# Fitting a nanobody to a C40 family peptidase

How does a binder grip a surface that mixes aromatic rings with small polar side chains and charges of both signs? Rings offer area to pack against, but polar groups must give up water when covered and need new partners in return. That is the problem at this site on a C40 family peptidase from Bacillota.

Target sequence, possibly one domain of the protein: MGVPYVWGGTAPDGWDCSGYTQYVMKENGITIPRTAVEQYNTGTAVNKTDLKAGDLVFFTTYKPGASHVGFYMGDGKFIHASSAAKEVTINSLSEDYYTQHYIGARRYIQ

Starting nanobody: EVQLVESGGGLVQPGGSLRLSCAASDYISEFTPMGWYRQAPGKGREFVAAIDHSGETYYADSVKGRFTISRDNSKNTVYLQMNSLRAEDTAVYYCAAFDEGRHPKDYWGQGTQVTVSS

Predicted complex (target, then binder):
């Protein structure tokens, strides 16, 4: 799933990683907060070993705490929107960058 | 390859001001988060300020109300205005850019020394 990230087409106020997760969850009938920080603080905590497809995975990047988020897809992979890359893309949790930046996961799907 | 170059550091008295600049050697999208970190002798690198993809700003509690981050996209430059400086602000200040995509990479400058001393 290499869906291009369409800047400004869906969220002129910086639709980004957490805007993407919010949009996808809304399309599944689930309301979650707008920001990565709030998404990290609201959902049910999930240990990395217990991840299921649809869980949100969180990373710390440009600031302390949750600053980047994506959806776990299974098989160690997650899908996420990147403002910098202007793309929705798939990466592995086992990549050095994402392993080093991982801070936790949250479950919203009941 | 993007290189970040900091300038504007120096020696200043407590209560004084400095403005740090960080210029990128190559294009960086205005949607790429950028920020400032600092490292005092014998300590780890700590967060100071960031500006995200939408232009929203974030600050460490220790600098809120004294420091202001800003970005000039026409000059590919980010700034840190530092007011009401204190001895505890003494550190090497590093500019950074954060590319969290398919081929993720964090870019760091070489640092500029800020010394607050009477």
């Amino acid at each position: 799933m290499g869906v291009p990230y369409v800047w400004g087409g869906t969220a002129p106020d910086g639709w980004d990683c957490s805007g993407y997760t919010q949009y996808v969850m809304k399309e599944n009938g689930i309301t979650i907060p707008r920001t990565a920080v709030e998404q990290y603080n609201t959902g049910t905590a999930v240990n990395k070993t217990d991840l299921k497809a649809g869980d949100l995975v969180f990373f710390t990047t440009y600031k302390p705490g949750a600053s980047h988020v994506g959806f776990y897809m299974g098989d160690g992979k997650f899908i996420h929107a990147s403002s910098a890359a202007k793309e929705v893309t798939i990466n592995s949790l086992s990549e050095d960058y994402y392993t080093q930046h991982y801070i936790g996961a949250r479950r919203y799907i009941q | 390859e993007v290189q970040l170059v900091e300038s504007g550091g120096g020696l200043v008295q407590p209560g004084g001001s400095l403005r740090l600049s960080c210029a990128a050697s190559d294009y960086i999208s205005e949607f790429t988060p950028m920020g400032w970190y600092r490292q005092a002798p014998g300590k780890g690198r700590e967060f100071v300020a960031a500006i995200d993809h939408s232009g929203e700003t974030y600050y460490a509690d220790s600098v809120k109300g004294r420091f202001t981050i800003s970005r000039d996209n026409s000059k590919n430059t980010v700034y840190l205005q530092m007011n009401s400086l204190r001895a505890e602000d003494t550190a090497v200040y590093y500019c950074a850019a954060f590319d969290e995509g398919r081929h993720p990479k964090d870019y760091w400058g070489q640092g500029t020394q800020v010394t607050v001393s009477s």

Residues are numbered sequentially along each chain, without an antibody numbering scheme. All structures and effects here come from computational prediction, not measurement. Each design modifies the template, the best sequence so far, and is compared with it.

## 1. Position 100

Problem: What's the likely effect of p.Glu100Thr?

Solution: A predicted gain in binding. In the binder's CDR3 loop, Glu100 packs against target His68, whereas threonine hydrogen-bonds to target Ser82 through both backbone and side chain. Binder Gly101 also gains a backbone bond to target Asn91. A short, neutral side chain may be easier to bury here. This design becomes the template.

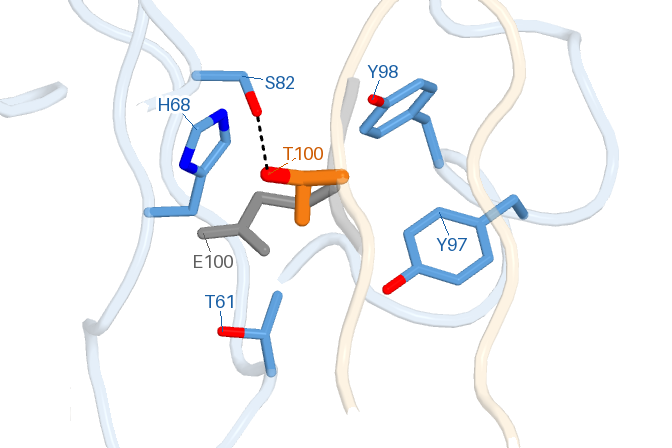
The p.Glu100Thr site, with the old side chain gray, the new one orange, and target residues including His68 and Ser82 blue. Here and below, any dashes link polar atoms that lie close in one sampled model; the text goes by what most predictions agree on, which may be fewer bonds.

## 2. Position 106

Problem: Should p.Asp106Met be avoided?

Solution: Yes, predicted binding drops sharply. Asp106 in CDR3 hydrogen-bonds to target Tyr97 and His101. Methionine yields no reliable model of the complex, plausibly because it cannot replace the carboxylate's polar interactions.

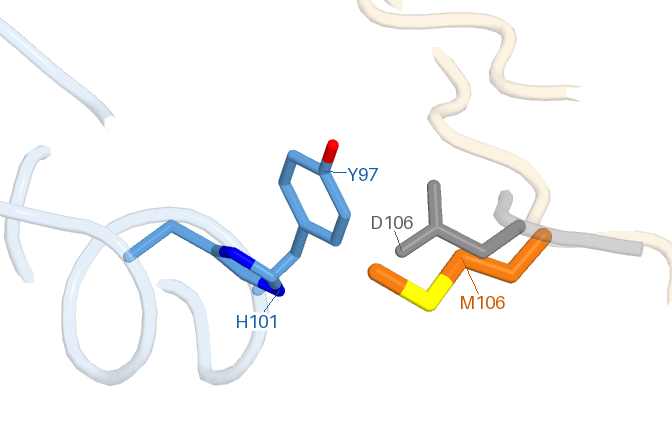
The p.Asp106Met site beside target Tyr97 and His101.

## 3. Positions 98, 102 and 105

Problem: Is p.Phe98His/p.Arg102His/p.Lys105Arg something I'd regret ordering?

Solution: Not really; predicted binding is about unchanged. Binder His98 keeps phenylalanine's packing on target Thr61 and Tyr62 and adds a bond to the Thr61 backbone. His102 adds hydrogen bonds to target Glu87, Thr89 and Ile90, while position 105 still only grazes target Tyr97. Binder Gly101 loses its Asn91 bond. The extra bonds bring no net benefit, and the template stays.

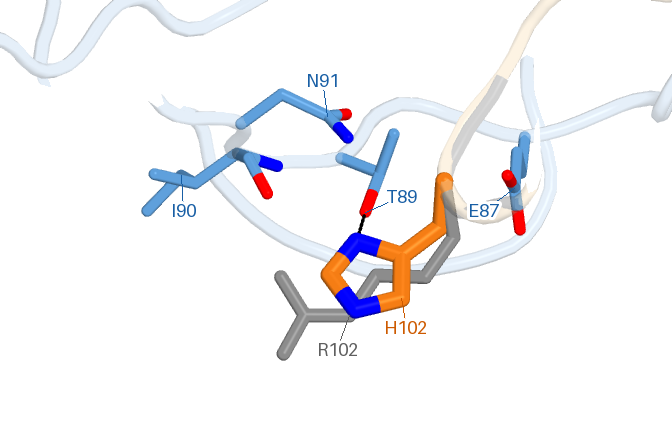
The p.Arg102His site with target Glu87, Thr89, Ile90 and Asn91.

## 4. Position 58

Problem: What's the likely effect of p.Tyr58Asn?

Solution: Likely no real change. Tyr58 in CDR2 lies against target Tyr62 and Lys63, and the smaller asparagine keeps only Lys63. Binder Ala50 also slips off Tyr62, so these contacts seem dispensable. The substitution is not kept.

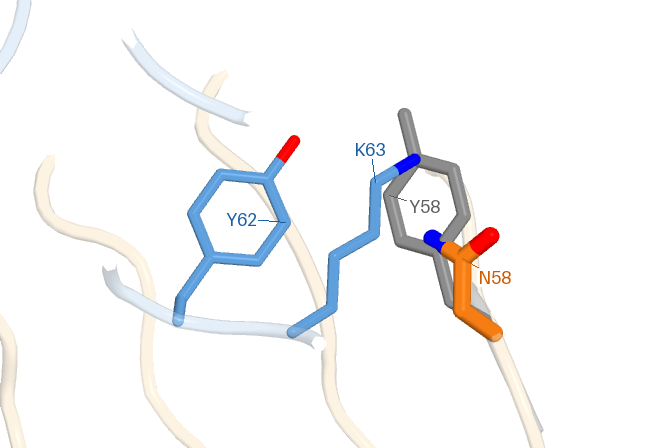
The p.Tyr58Asn site beside target Tyr62 and Lys63.

## 5. Positions 58, 101 and 106

Problem: Should p.Tyr58Phe/p.Gly101Ser/p.Asp106Tyr be avoided?

Solution: Yes, expected binding falls steeply, and no convincing complex emerges. Binder Gly101 bonds through its backbone to target Asn91 and Tyr98, a close approach that a side chain might obstruct. Losing the Asp106 carboxylate is another suspect, but the three changes cannot be separated here.

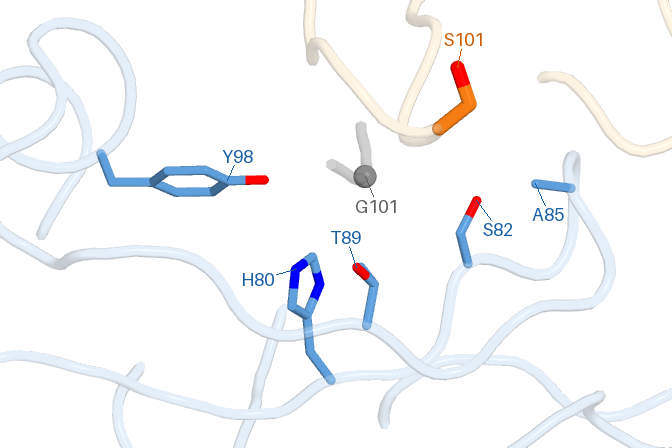
The p.Gly101Ser site among target His80, Ser82, Thr89 and Tyr98.

## 6. Position 98

Problem: Would I regret ordering p.Phe98Val?

Solution: Probably; predicted binding gets worse. Valine still touches target Thr61 and Tyr62, but binder Thr100 loses its bonds to target Ser82 and picks up other contacts. The flat ring may support the loop in a way that a short, branched side chain cannot.

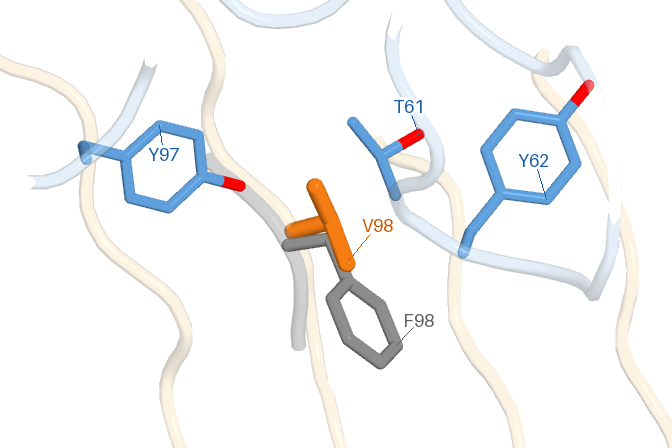
The p.Phe98Val site near target Thr61, Tyr62 and Tyr97.

## 7. Position 31

Problem: What's the likely effect of p.Phe31Thr?

Solution: Little difference in predicted binding. Phe31 in CDR1 rests on target Ser83 and Lys86. Threonine keeps both contacts and adds hydrogen bonding to Ser83, perhaps making up for its smaller surface. The template retains phenylalanine.

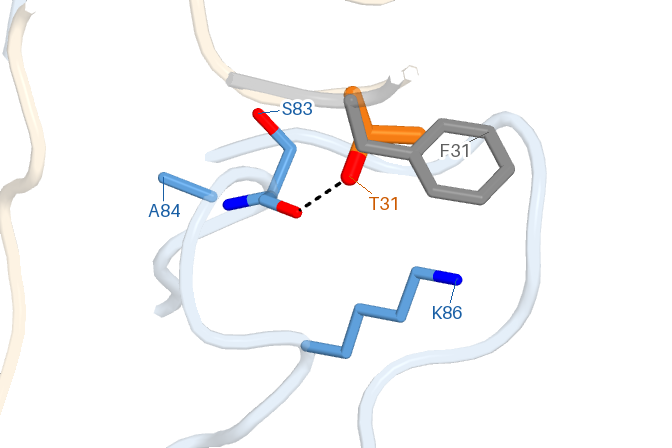
The p.Phe31Thr site with target Ser83, Ala84 and Lys86.

## 8. Positions 29, 53 and 104

Problem: Should p.Ser29Lys/p.His53Gln/p.Pro104Tyr be avoided?

Solution: Yes, predicted binding is far weaker, with no dependable docked structure. In the template, Ser29 hardly reaches target Ala84, His53 hydrogen-bonds to target Asp16, and Pro104 sits against target Tyr97 and Tyr98. Replacing the compact, rigid proline or the histidine could each be costly, though neither is isolated.

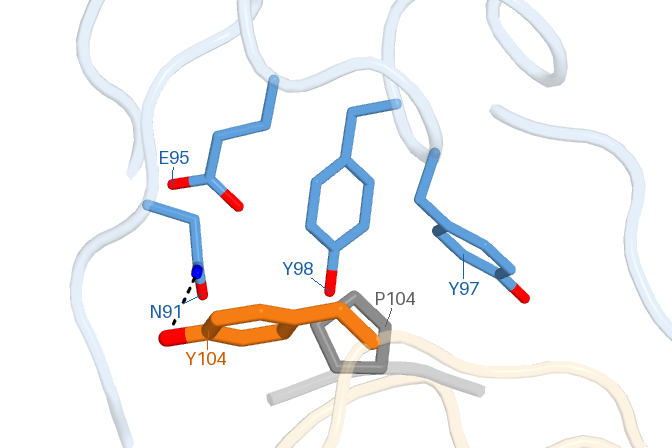
The p.Pro104Tyr site near target Asn91, Glu95, Tyr97 and Tyr98.

## 9. Position 102

Problem: Is p.Arg102Gln an order I'd regret?

Solution: Not really; modelled binding holds steady. Glutamine keeps arginine's packing on target Thr89 and its backbone bond to Asn91, and adds a backbone bond to Glu87. A positive charge appears unnecessary here. Without a gain, the template stands.

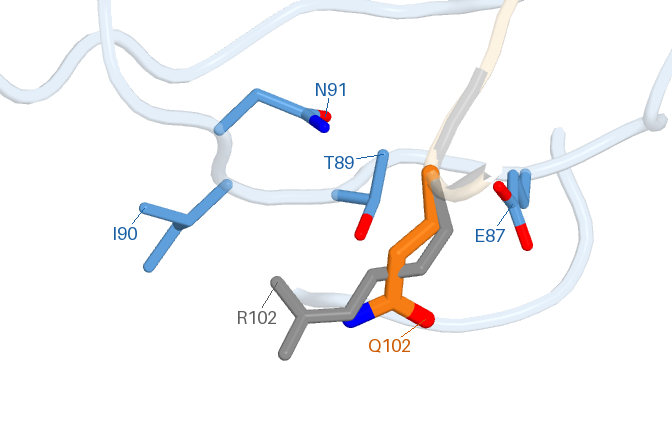
The p.Arg102Gln site along target Glu87, Thr89, Ile90 and Asn91.

## 10. Position 58

Problem: What's the likely effect of p.Tyr58Asp?

Solution: Likely no real change. Aspartate gives up target Tyr62 and forms a salt bridge with Lys63, while hydrogen bonds from binder Thr100, Gly101 and Asp106 are lost. Salt bridges often earn little when they compete with water, which may apply here. Tyrosine stays.

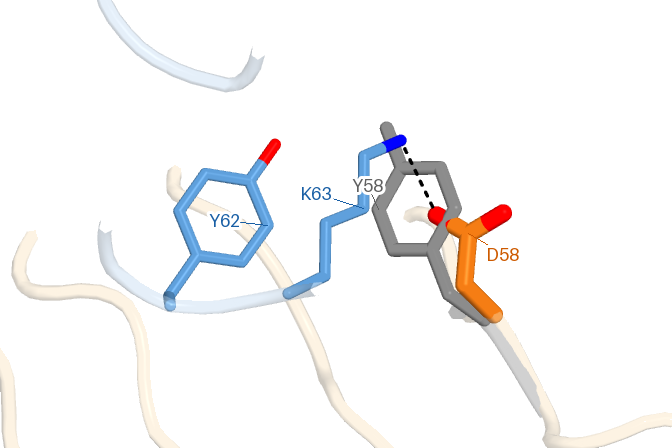
The p.Tyr58Asp site beside target Tyr62 and Lys63.

## 11. Positions 98, 100 and 101

Problem: Should p.Phe98Thr/p.Thr100Ser/p.Gly101Val be avoided?

Solution: Yes, computed binding drops heavily, and the nanobody finds no credible placement. The design removes the ring against target Tyr62, trims the residue bonding to Ser82, and adds bulk where glycine approaches Tyr98. Both designs replacing Gly101 fare badly, but each carries other suspects.

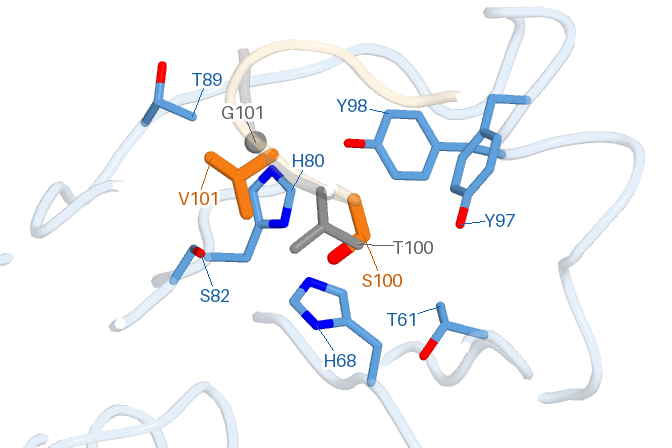
The p.Thr100Ser/p.Gly101Val sites among target His68, His80, Ser82 and Tyr98.

## 12. Positions 32, 52 and 98

Problem: Would I regret ordering p.Thr32Glu/p.Asp52Gly/p.Phe98Val?

Solution: Probably; predicted binding gets much worse. Binder Glu32 still touches target Ala84, but Gly52 nearly loses the contact that aspartate makes with target Tyr62. As in design 6, Val98 keeps its packing while binder Thr100 lets go of Ser82. The loss exceeds that of valine alone, suggesting that one or both other substitutions add harm.

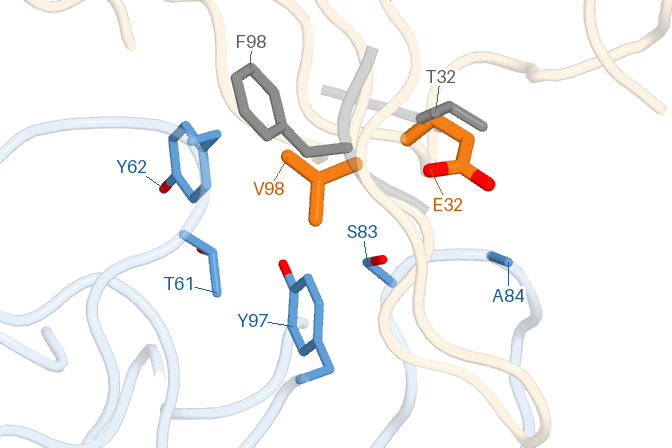
The p.Thr32Glu/p.Phe98Val sites with target Thr61, Tyr62 and Ala84.

## 13. Positions 98, 99 and 102

Problem: What's the likely effect of p.Phe98His/p.Asp99Tyr/p.Arg102His?

Solution: An expected gain in binding. Binder His98 preserves packing on target Thr61 and Tyr62, and His102 hydrogen-bonds to Glu87, Thr89, Ile90 and Asn91. Tyr99 covers target Ala84 and Ala85, where aspartate only brushes Ala84. Binder Tyr37, Gly101 and Asp106 each lose a bond.

Both histidines appear in the neutral design 3, which hints at a role for Tyr99, although that design also differs at position 105. All three substitutions enter the template.

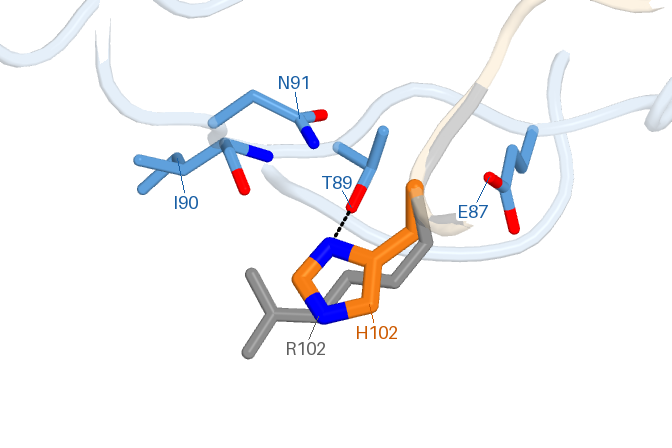
The p.Arg102His site against target Glu87, Thr89, Ile90 and Asn91.

## 14. Position 98

Problem: Should p.His98Leu be avoided?

Solution: Yes, predicted binding falls a long way. Leucine keeps target Tyr62 but loses Thr61, and binder Ala50 also leaves Tyr62, although framework Tyr37 regains its backbone contact there. Together with the valine result, this suggests that a flat ring matters more than hydrophobicity.

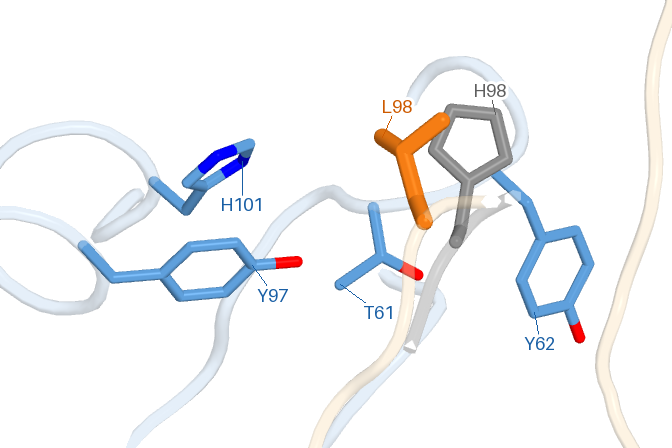
The p.His98Leu site near target Thr61, Tyr62, Tyr97 and His101.

## 15. Position 53

Problem: Is p.His53Pro something I'd regret ordering?

Solution: Probably; expected binding is far poorer. His53 in CDR2 hydrogen-bonds to target Asp16 and packs against Asp16 and Ser83. Proline retains only a faint touch on Ser83. It has no donor to offer the carboxylate and may also strain the loop.

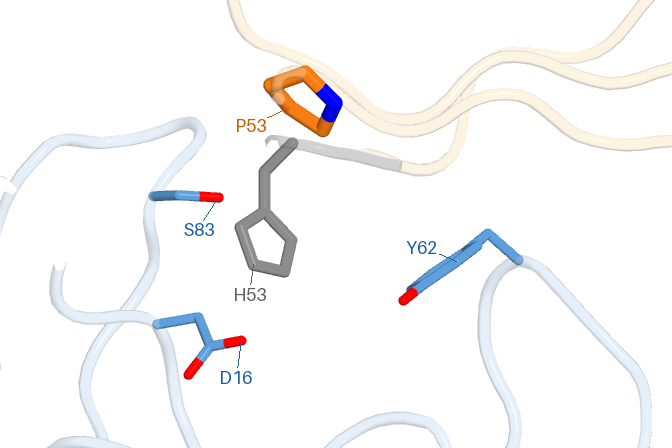
The p.His53Pro site with target Asp16, Tyr62 and Ser83.

## 16. Position 32

Problem: What's the likely effect of p.Thr32Val?

Solution: A predicted gain in binding. This CDR1 substitution swaps a hydroxyl for a methyl, plausibly a better neighbor for target Ala84, which both residues touch. Binder Phe31 now reaches target Asp13, and Tyr37 recovers its bond to the Tyr62 backbone. Binder Tyr99 leaves Ala84 and Ala85, so that packing seems inessential. Val32 joins the template.

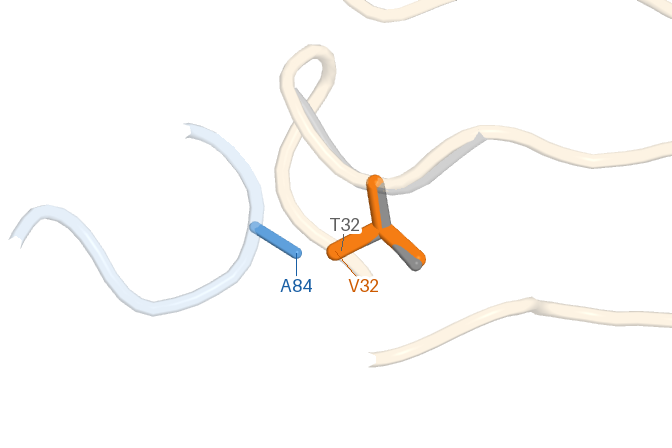
The p.Thr32Val site beside target Ala84.

## 17. Positions 98, 100 and 102

Problem: Should p.His98Phe/p.Thr100Glu/p.His102Arg be avoided?

Solution: Yes, modelled binding drops when these starting residues return. Phe98 packs as histidine does, and Glu100 keeps the bonds to target Ser82 but loses Thr61. Arg102 gives up hydrogen bonds to target Glu87, Thr89 and Ile90, and binder Phe31 leaves Asp13 and Ser83. The result agrees with design 1's preference for threonine, without singling it out.

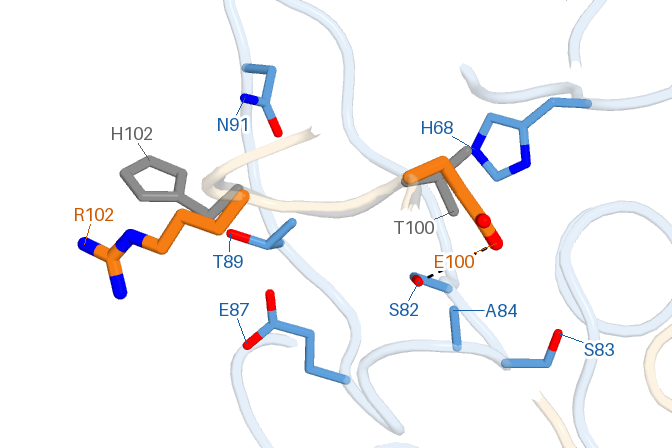
The p.Thr100Glu/p.His102Arg sites with target His68, Ser82, Glu87, Thr89 and Asn91.

## 18. Position 106

Problem: Would I regret ordering p.Asp106Tyr?

Solution: Probably; predicted binding is much weaker. Tyrosine packs on target Tyr97 and His101 and bonds to the Thr61 backbone, but loses aspartate's hydrogen bond to Tyr97. As with methionine, a larger, uncharged side chain seems a poor replacement for that compact acceptor.

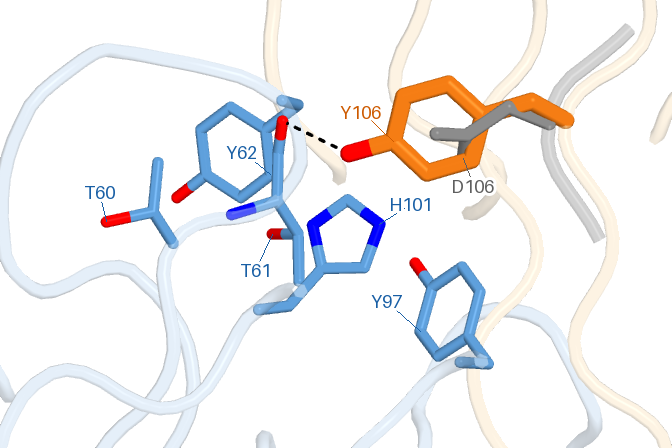
The p.Asp106Tyr site near target Thr61, Tyr62, Tyr97 and His101.

## What this target wants

Design 16 is the overall best, carrying p.Thr32Val/p.Phe98His/p.Asp99Tyr/p.Glu100Thr/p.Arg102His. Its interface is modelled confidently, and its predicted binding is far better than the starting nanobody's.

Final sequence: EVQLVESGGGLVQPGGSLRLSCAASDYISEFVPMGWYRQAPGKGREFVAAIDHSGETYYADSVKGRFTISRDNSKNTVYLQMNSLRAEDTAVYYCAAHYTGHHPKDYWGQGTQVTVSS

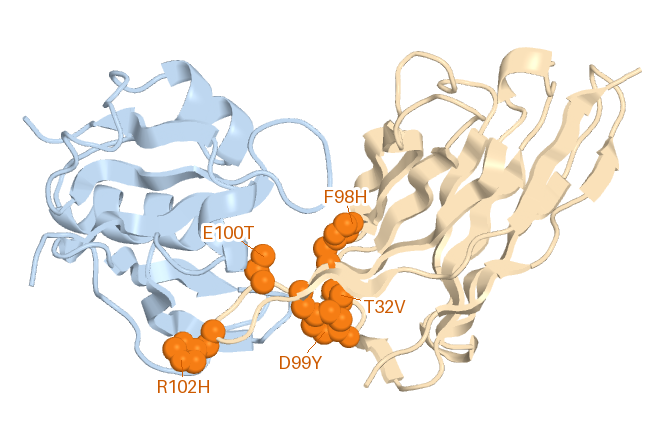
The final complex, with the target pale blue, the binder pale orange, and side chains that differ from the start as orange spheres.

The predictions favor a flat ring, histidine or phenylalanine, at binder position 98 against target Thr61 and Tyr62. They also favor well-placed polar groups: binder Thr100 at target Ser82, His53 at Asp16, and Asp106 at Tyr97. Beside target Ala84, the small, nonpolar Val32 is preferred.

Binder Gly101 and Pro104, which meet target Tyr98, are sensible to keep, although their replacements are tested only in combinations. His102 and Tyr99 likewise arrive as part of a package. Positions 31, 58 and 102 tolerate alternatives, and extra hydrogen bonds or a salt bridge there do not by themselves improve predicted binding.

The predictions disfavor branched aliphatic side chains at binder position 98, proline at 53, a return to glutamate at 100, and bulky, uncharged replacements for Asp106.